# Mutating an antibody Fv against a valyl-tRNA synthetase tRNA-binding arm

The starting design was an antibody Fv lying across a mostly helical, highly charged face of its target, the valyl-tRNA synthetase tRNA-binding arm domain-containing protein from Thalassolituus. All structures and binding effects described here were predicted by a model, and none is an experimental finding.

Target sequence: MVGTIDNAQTSLTEQMEQIETDIHRISNKLNNDGFMSKAPAAFVEKERDKLTALKKEQAKVKAQLNAADK

Starting design: VH: DVQLQESGPGLVKPSQSLSLTCSVTGYSITSGYWWNWIRQFPGNKLEWMGYISSSGNTAYNPSLKNRVSITRDTSKNQFFLKLNSVTAEDTARYYCTRWLDKDGYWGQGTLVTVSA VL: DIVMTQSQKFMSTSVGDRVSITCKASQNIDTDVAWYQQKPGQSPKLLIYSASRRYTGVPDRFTGSGSGTDFTLTINNMKSEDLADYFCQQDFYWPITFGAGTKLELK

Predicted starting complex, target first:
Amino acid sequence: MVGTIDNAQTSLTEQMEQIETDIHRISNKLNNDGFMSKAPAAFVEKERDKLTALKKEQAKVKAQLNAADK
Amino acid sequence: DVQLQESGPGLVKPSQSLSLTCSVTGYSITSGYWWNWIRQFPGNKLEWMGYISSSGNTAYNPSLKNRVSITRDTSKNQFFLKLNSVTAEDTARYYCTRWLDKDGYWGQGTLVTVSA
Amino acid sequence: DIVMTQSQKFMSTSVGDRVSITCKASQNIDTDVAWYQQKPGQSPKLLIYSASRRYTGVPDRFTGSGSGTDFTLTINNMKSEDLADYFCQQDFYWPITFGAGTKLELK
Repeated sequence: MVGTIDNAQTSLTEQMEQIETDIHRISNKLNNDGFMSKAPAAFVEKERDKLTALKKEQAKVKAQLNAADK
Repeated sequence: DVQLQESGPGLVKPSQSLSLTCSVTGYSITSGYWWNWIRQFPGNKLEWMGYISSSGNTAYNPSLKNRVSITRDTSKNQFFLKLNSVTAEDTARYYCTRWLDKDGYWGQGTLVTVSA
Repeated sequence: DIVMTQSQKFMSTSVGDRVSITCKASQNIDTDVAWYQQKPGQSPKLLIYSASRRYTGVPDRFTGSGSGTDFTLTINNMKSEDLADYFCQQDFYWPITFGAGTKLELK
């Protein structure tokens, strides 16, 4: 079932692309002066926690992609 | 596994305060995530009421006009909802939830009826 | 407040159909959309987060798409256990808001 191995690699690559997109979008929000000056502190904390969680997931998926290449 | 369970009185008189407890097992409310109260009205409309973060910071829905407060007792791993000056329009099923982008744990919900 | 509009309150469908449920945001919210399924007597269950990412354990017949203001939840090969209410939710900006829901019914 060659397609199964290819599908697993493609799925991890698709996950990485989505994670990178989400990191970029949240980083841009946290760099937006309008958002940062008006949002409640707890809402800003939520966005920072999302970013932290995504970076941890990024590292995990990157390790899985490296293992799959071997 | 993480479980959330709502508890509190099911009947509250108008003008009084509604108080609910969310008891959390399987995860410490100070270790991460966002701990919400969400209510569902008759007719299924959902309304986010507010949350308390793992560090104890809060944010509330402005539609509740400062009637709401969310607090916690970290030694019991519980967080609480207080809604003041209730009316019949506050009749709803109240849920507590744990949320961050990819986690979706909800309690079973508790019905609160506001009636004279 | 960001208004999330689900224009169809009810949708009639059949087992095996492809069903698309729409949600429109009153302003650009990037991909900060989640979709929930709620069956009678149950709590809402997360299906999709970040507009297109499936939550753990969700069958791959559920897909989410869209960005900006227009979002779609698609169910391929509709099954009887998929009869439920479906809600979209945004957390781009406070307060967090939900759509009014779409109920899937059998024809």

Heavy- and light-chain residues carry the prefixes H: and L: and are numbered sequentially along each chain. Unprefixed residues belong to the target.

The heavy chain covered the stretch from Ala42 to Glu57. The first two light-chain loops faced Gln18 to Lys29, while CDR-L3 met Lys29, the hydrophobic Phe35, Pro40 and Phe43, and Lys46 and Lys50. Each variant was made from, and compared with, the template, meaning the best design up to that point.

## L:Thr31→Gln and L:Arg53→Phe

L:Thr31 in CDR-L1 hydrogen-bonded to Arg25, and L:Arg53 in CDR-L2 lay against Gln18 and formed a salt bridge with Asp22. The pair of mutations was predicted to be neutral and was not kept. The glutamine only grazed Arg25, and the phenylalanine rested on Gln18 and Asp22, so packing may have offset the lost polar bonds.

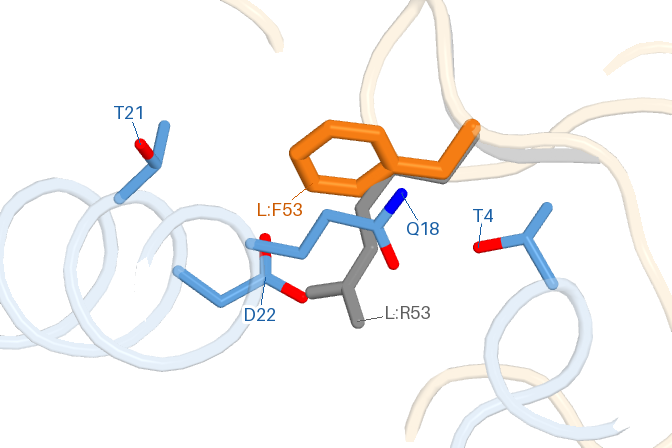
L:Arg53→Phe near Gln18 and Asp22, with the old binder laid onto the new pose, the old side chain gray, the new one orange and target residues blue. These views use one predicted model apiece and draw its polar contacts as dashes; some don't hold up in repeat predictions, and the text doesn't count them.

## L:Asp30→Glu

L:Asp30 in CDR-L1 only brushed Arg25. Predicted binding was essentially unchanged, and the template stayed. The longer glutamate packed against Arg25, and H:Tyr51 gained a hydrogen bond to the Phe43 backbone, but neither appeared to add much.

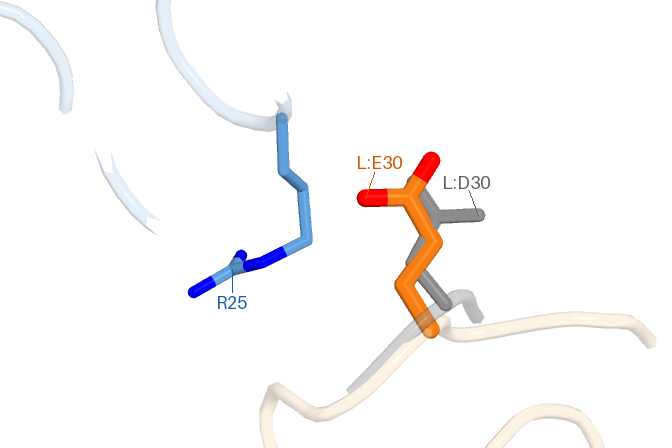
L:Asp30→Glu beside Arg25.

## H:Ser53→Ile, L:Phe92→His and L:Tyr93→Lys

H:Ser53 in CDR-H2 was in marginal contact with Glu45. In CDR-L3, L:Phe92 packed on Lys29 and made a backbone hydrogen bond to it, while L:Tyr93 leaned on Phe35. The set was predicted to be tolerated but was not adopted. The histidine kept only the backbone bond, the lysine scarcely reached Phe43, and H:Trp34 shifted its packing from Glu45 to Lys50. The isoleucine's new contact with Ala42 and Glu45 may have balanced the light-chain losses.

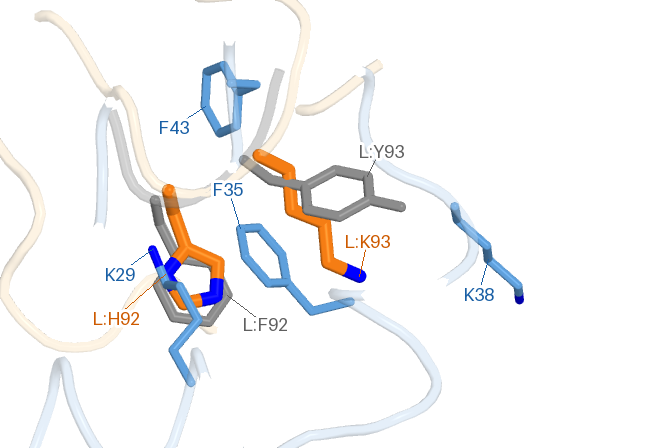
L:Phe92→His and L:Tyr93→Lys with Lys29, Phe35, Lys38 and Phe43.

## H:Ser55→Asn and H:Lys102→Tyr

H:Ser55 in CDR-H2 hydrogen-bonded to Glu45, and H:Lys102 in CDR-H3 paired with Glu57. Predicted affinity fell, and both mutations were dropped. The variant could not be placed reliably. Losing the charge pair or crowding Glu45 could each have been responsible.

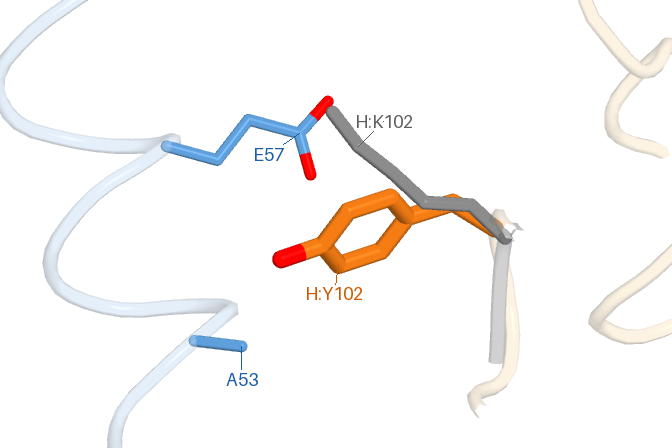
H:Lys102→Tyr near Ala53 and Glu57, with the variant laid onto the earlier design's pose.

## L:Thr31→Lys, L:Arg53→Glu and L:Asp91→Tyr

L:Thr31 bonded to Arg25 and L:Arg53 to Asp22. L:Asp91 in CDR-L3 formed salt bridges with Lys46 and Lys50, though it also lay near the like-charged Glu47. This combination was predicted to be deleterious and was discarded. Its pose was uncertain, but electrostatics offered a plausible reason: it would put lysine by Arg25 and glutamate by Asp22, and take an acid away from the target's lysines.

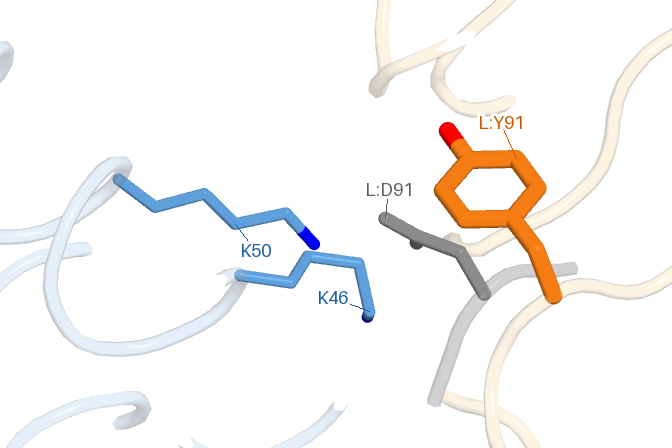
L:Asp91→Tyr with Lys46 and Lys50.

## H:Asn57→Ile, L:Ser50→Leu and L:Phe92→Leu

H:Asn57 in CDR-H2 hydrogen-bonded to Glu45, L:Ser50 in CDR-L2 sat just within reach of Asp22, and L:Phe92 lay on Lys29. Predicted binding was far weaker, so the template was retained. No dependable pose emerged. A greasy side chain beside Asp22 or the missing ring at Lys29 might have contributed, but the mutations could not be judged separately.

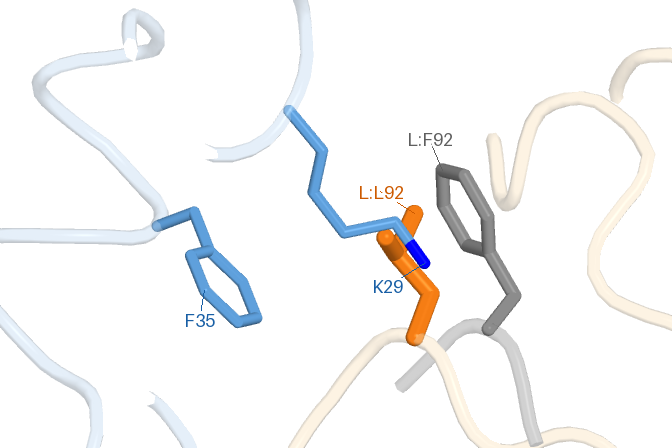
L:Phe92→Leu near Lys29 and Phe35.

## H:Tyr51→Phe, L:Thr31→Leu and L:Asp32→Tyr

H:Tyr51 in CDR-H2 packed against Ala42, Phe43 and Lys46. In CDR-L1, L:Thr31 bonded to Arg25, and L:Asp32 paired with Lys29 while lying close to Glu47. Together the mutations were predicted to be neutral, and none was carried forward. The phenylalanine kept the tyrosine's packing, suggesting that the ring mattered more than the hydroxyl. The leucine rested on Arg25 and the new tyrosine on Arg25 and Lys29, whose long carbon stems can accept nonpolar partners.

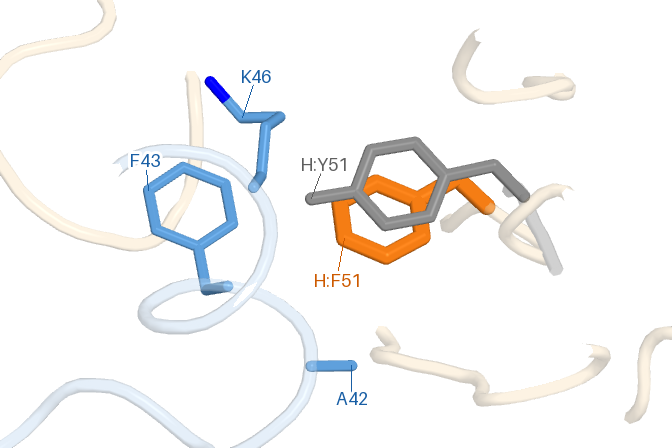
H:Tyr51→Phe against Ala42, Phe43 and Lys46.

## L:Thr31→Asp and L:Phe92→Glu

L:Thr31 and L:Phe92 contacted the basic Arg25 and Lys29, respectively. With acids at both positions, predicted binding was reduced, and the variant was set aside. The model gave no trustworthy placement. Opposite charges alone were apparently not enough, perhaps because of the lost ring or repulsion from the binder's nearby aspartates.

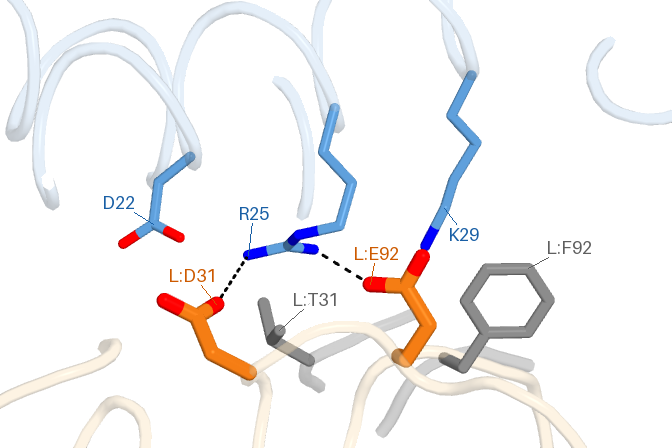
L:Phe92→Glu and L:Thr31→Asp near Asp22, Arg25 and Lys29.

## L:Thr31→Ala and L:Trp94→Leu

L:Thr31 hydrogen-bonded to Arg25, and L:Trp94 in CDR-L3 covered Pro40 and Phe43. The pair was predicted to be damaging and was rejected, with its pose unresolved. Since earlier neutral variants had also replaced L:Thr31, the likelier cause was leucine covering the hydrophobic patch less well than tryptophan.

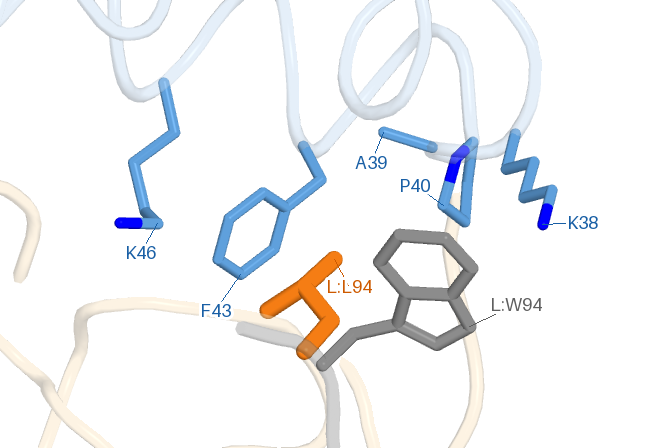
L:Trp94→Leu near Lys38, Pro40 and Phe43, superposed on the earlier design's pose.

## H:Leu100→Phe

H:Leu100 in CDR-H3 nestled against Asp49 and Lys50. This single mutation weakened predicted binding and was not kept. No reliable structure was obtained, but a rigid ring may have fitted poorly against the helix where leucine had sat.

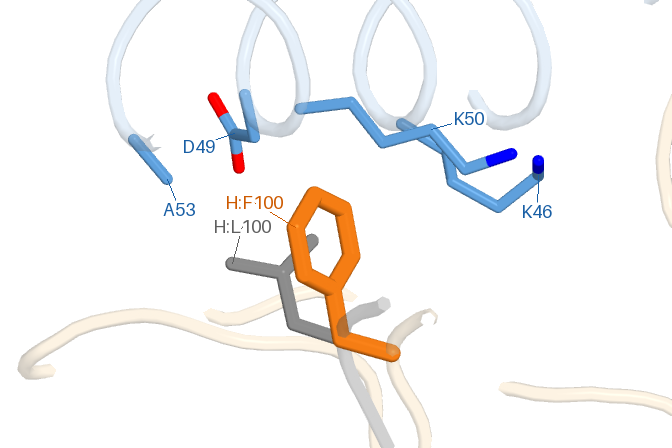
H:Leu100→Phe near Asp49 and Lys50, laid onto the earlier design's pose.

## H:Ser55→Asn, L:Asp32→Asn and L:Phe92→Lys

H:Ser55 bonded to Glu45, while L:Asp32 and L:Phe92 both engaged Lys29. Predicted affinity fell, and the template stood. The binding geometry was unclear. Removing an acid and adding a lysine beside Lys29 was probably unfavorable, although H:Ser55→Asn had also been part of an earlier weaker variant.

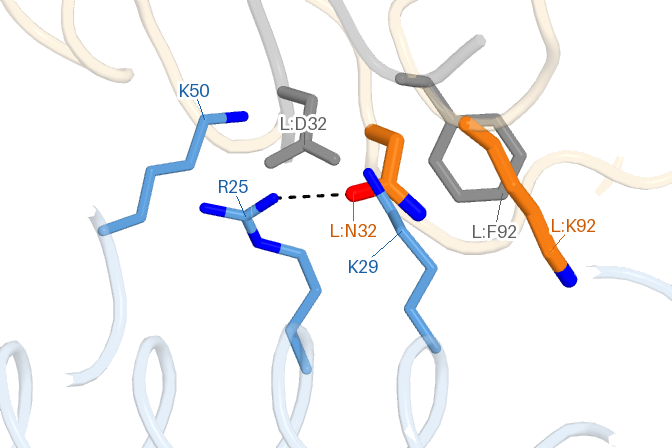
L:Phe92→Lys and L:Asp32→Asn with Arg25, Lys29 and Lys50.

## L:Phe92→Trp

L:Phe92 held Lys29 through ring packing and a backbone hydrogen bond. The mutation was predicted to be advantageous, and this variant became the template. Tryptophan preserved both interactions and also reached Arg25. Its broader ring probably suited the long, positively charged side chains there.

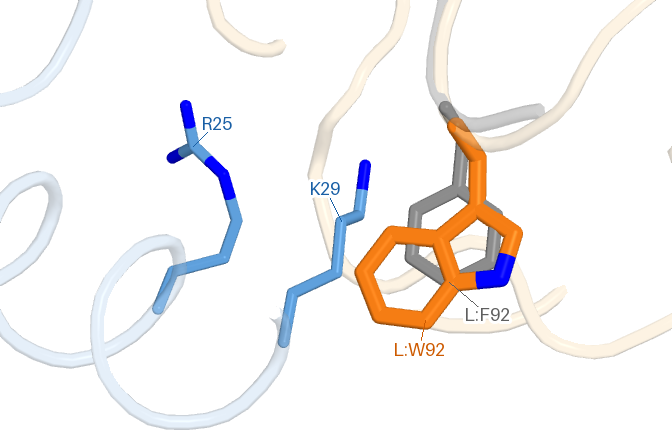
L:Phe92→Trp with Arg25 and Lys29.

## L:Asp91→Gly and L:Ile96→Leu

In CDR-L3, L:Asp91 bridged Lys46 and Lys50, and L:Ile96 packed against Phe43. Predicted binding was reduced, and neither mutation was retained. The leucine still contacted Phe43, whereas the glycine made only glancing contacts. The lost salt bridges were therefore the likelier cause, outweighing any relief of repulsion from Glu47.

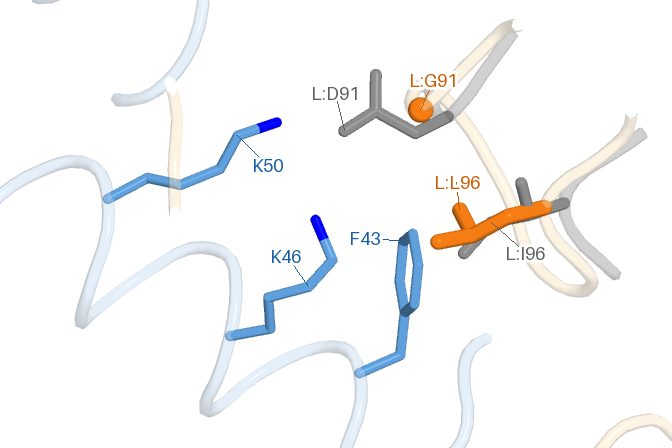
L:Asp91→Gly and L:Ile96→Leu with Phe43, Lys46 and Lys50.

## H:Ser53→Asn

In this template, H:Ser53 hydrogen-bonded to Glu45. The mutation was predicted to be strongly deleterious and was dropped. No credible pose was available to explain why. Size alone seemed an insufficient reason, because isoleucine had been tolerated here in an earlier combination.

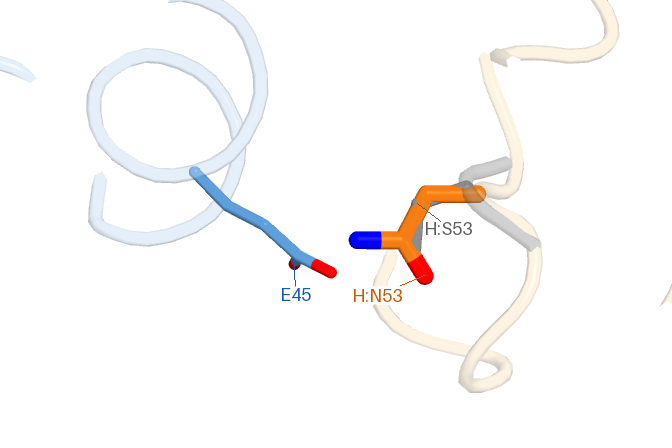
H:Ser53→Asn beside Glu45, superposed on the earlier design's pose.

## H:Leu100→Val, L:Arg53→Trp and L:Trp94→Leu

H:Leu100 lay on Asp49 and Lys50, and L:Trp94 on Pro40 and Phe43. L:Arg53 touched Gln18 and now paired with both Asp22 and Glu57. Predicted affinity fell steeply, leaving the template in place. The variant could not be positioned with confidence. It probably gave up packing at both hydrophobic positions along with the arginine's salt bridges, though their separate costs were unknown.

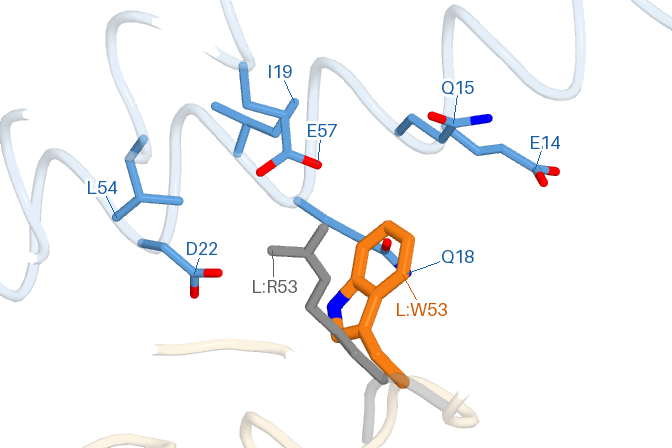
L:Arg53→Trp near Gln18, Asp22 and Glu57, laid onto the earlier design's pose.

## H:Trp34→Tyr and H:Asp101→Leu

H:Trp34 in CDR-H1 packed on Ala42, Glu45 and Lys46 and hydrogen-bonded to Asp49. H:Asp101 in CDR-H3 lay against Lys50 in a salt bridge. Predicted binding improved, and both mutations entered the template. The tyrosine packed on Lys46 and Asp49, kept the Asp49 bond and added one to the Lys46 backbone. The leucine contacted Lys50 and Leu54, while H:Tyr51 lost its packing on Ala42. Either the backbone bond or the new hydrophobic contact could have driven the gain.

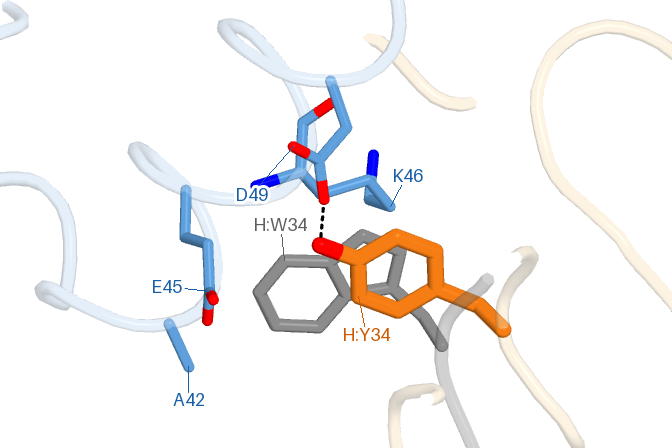
H:Trp34→Tyr with Ala42, Glu45, Lys46 and Asp49.

## H:Ser54→His, H:Asn57→Leu and L:Thr31→Ala

H:Ser54 in CDR-H2 had no consistent partner on the target, H:Asn57 lay against Glu45 and bonded to it, and L:Thr31 bonded to Arg25. The set was predicted to be beneficial and was carried forward. The histidine hydrogen-bonded to Asp49, the leucine covered Ala41, Ala42 and Glu45, and the alanine rested on Arg25. H:Ser53 and H:Ser55 gained bonds to Glu45, and H:Tyr51 returned to Ala42. CDR-H2 seemed better matched to the helix, with polar groups at the acids and leucine over the alanines, but no single mutation could be credited.

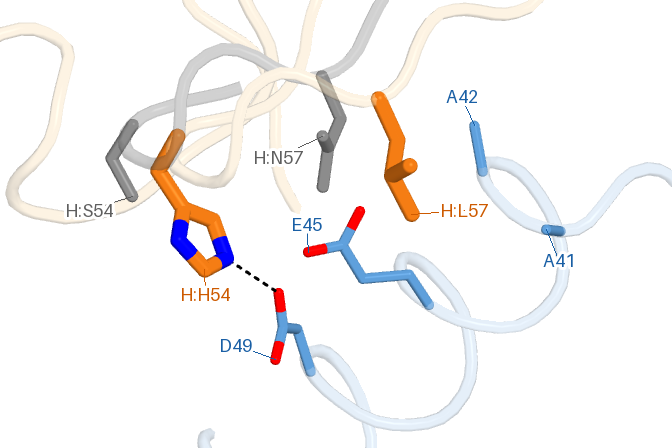
H:Asn57→Leu and H:Ser54→His with Ala41, Ala42, Glu45 and Asp49.

## L:Trp92→Phe

L:Trp92 packed on Lys29 and made a backbone bond to it, but no longer reached Arg25. The reversion left predicted binding about unchanged, and tryptophan stayed. Phenylalanine kept both Lys29 interactions, although L:Ala31 and L:Asp32 lost their hold on Arg25 and L:Ser50 its bond to Asp22. The tryptophan's earlier advantage apparently depended on its surroundings.

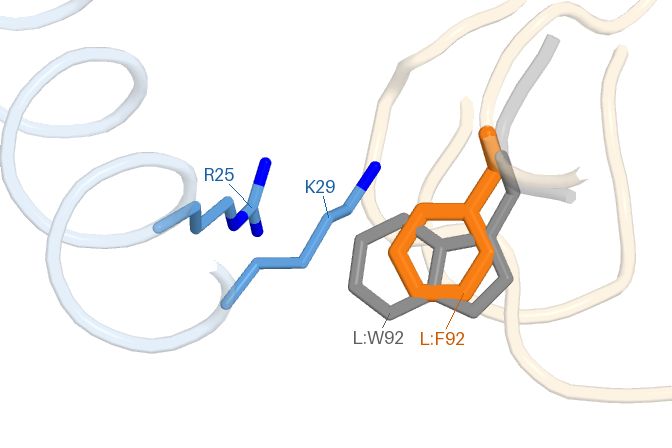
L:Trp92→Phe with Arg25 and Lys29.

## The best design

The best design carried H:Trp34→Tyr, H:Ser54→His, H:Asn57→Leu, H:Asp101→Leu, L:Thr31→Ala and L:Phe92→Trp. Its predicted binding was far stronger than that of the starting design, and its interface was modelled with moderate confidence.

Final design: VH: DVQLQESGPGLVKPSQSLSLTCSVTGYSITSGYYWNWIRQFPGNKLEWMGYISHSGLTAYNPSLKNRVSITRDTSKNQFFLKLNSVTAEDTARYYCTRWLLKDGYWGQGTLVTVSA VL: DIVMTQSQKFMSTSVGDRVSITCKASQNIDADVAWYQQKPGQSPKLLIYSASRRYTGVPDRFTGSGSGTDFTLTINNMKSEDLADYFCQQDWYWPITFGAGTKLELK

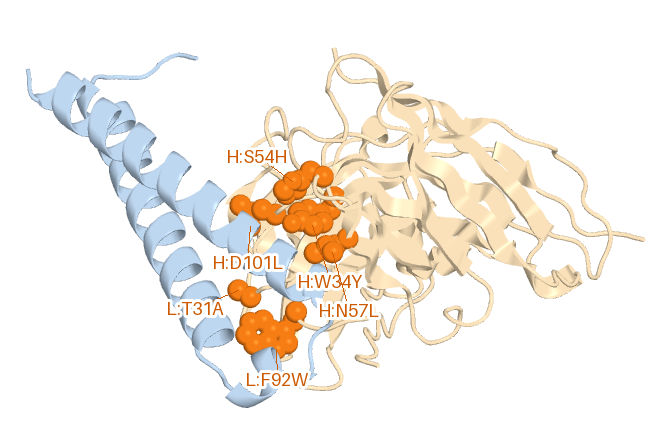
The final complex, with the target pale blue, the binder pale orange and side chains that differ from the start as orange spheres.

## What the predictions favored on this target

On the heavy chain, the predictions favored hydrogen-bond donors for the target's acids: H:Ser53 and H:Ser55 at Glu45, and H:Tyr34 and H:His54 at Asp49. Nonpolar packing surrounded them, with a ring at H:51 by Ala42 and Lys46, H:Leu57 over Ala41 and Ala42, H:Leu100 on Asp49 and Lys50, and H:Leu101 reaching Leu54.

On the light chain, they favored an acid at L:91 for Lys46 and Lys50, an aromatic at L:92 on Lys29, and tryptophan at L:94 over Pro40 and Phe43. L:Asp32 and L:Arg53 supplied further salt bridges, though aromatics replaced each in neutral combinations. L:31 accepted several uncharged side chains.

The clearest mutations to avoid were H:Ser53→Asn and H:Leu100→Phe, each predicted to be damaging alone. Evidence from combinations also argued against removing the L:91 acid, shrinking L:Trp94, placing asparagine at H:55 or a ringless residue at L:92, and setting like charges opposite Asp22, Arg25 or Lys29.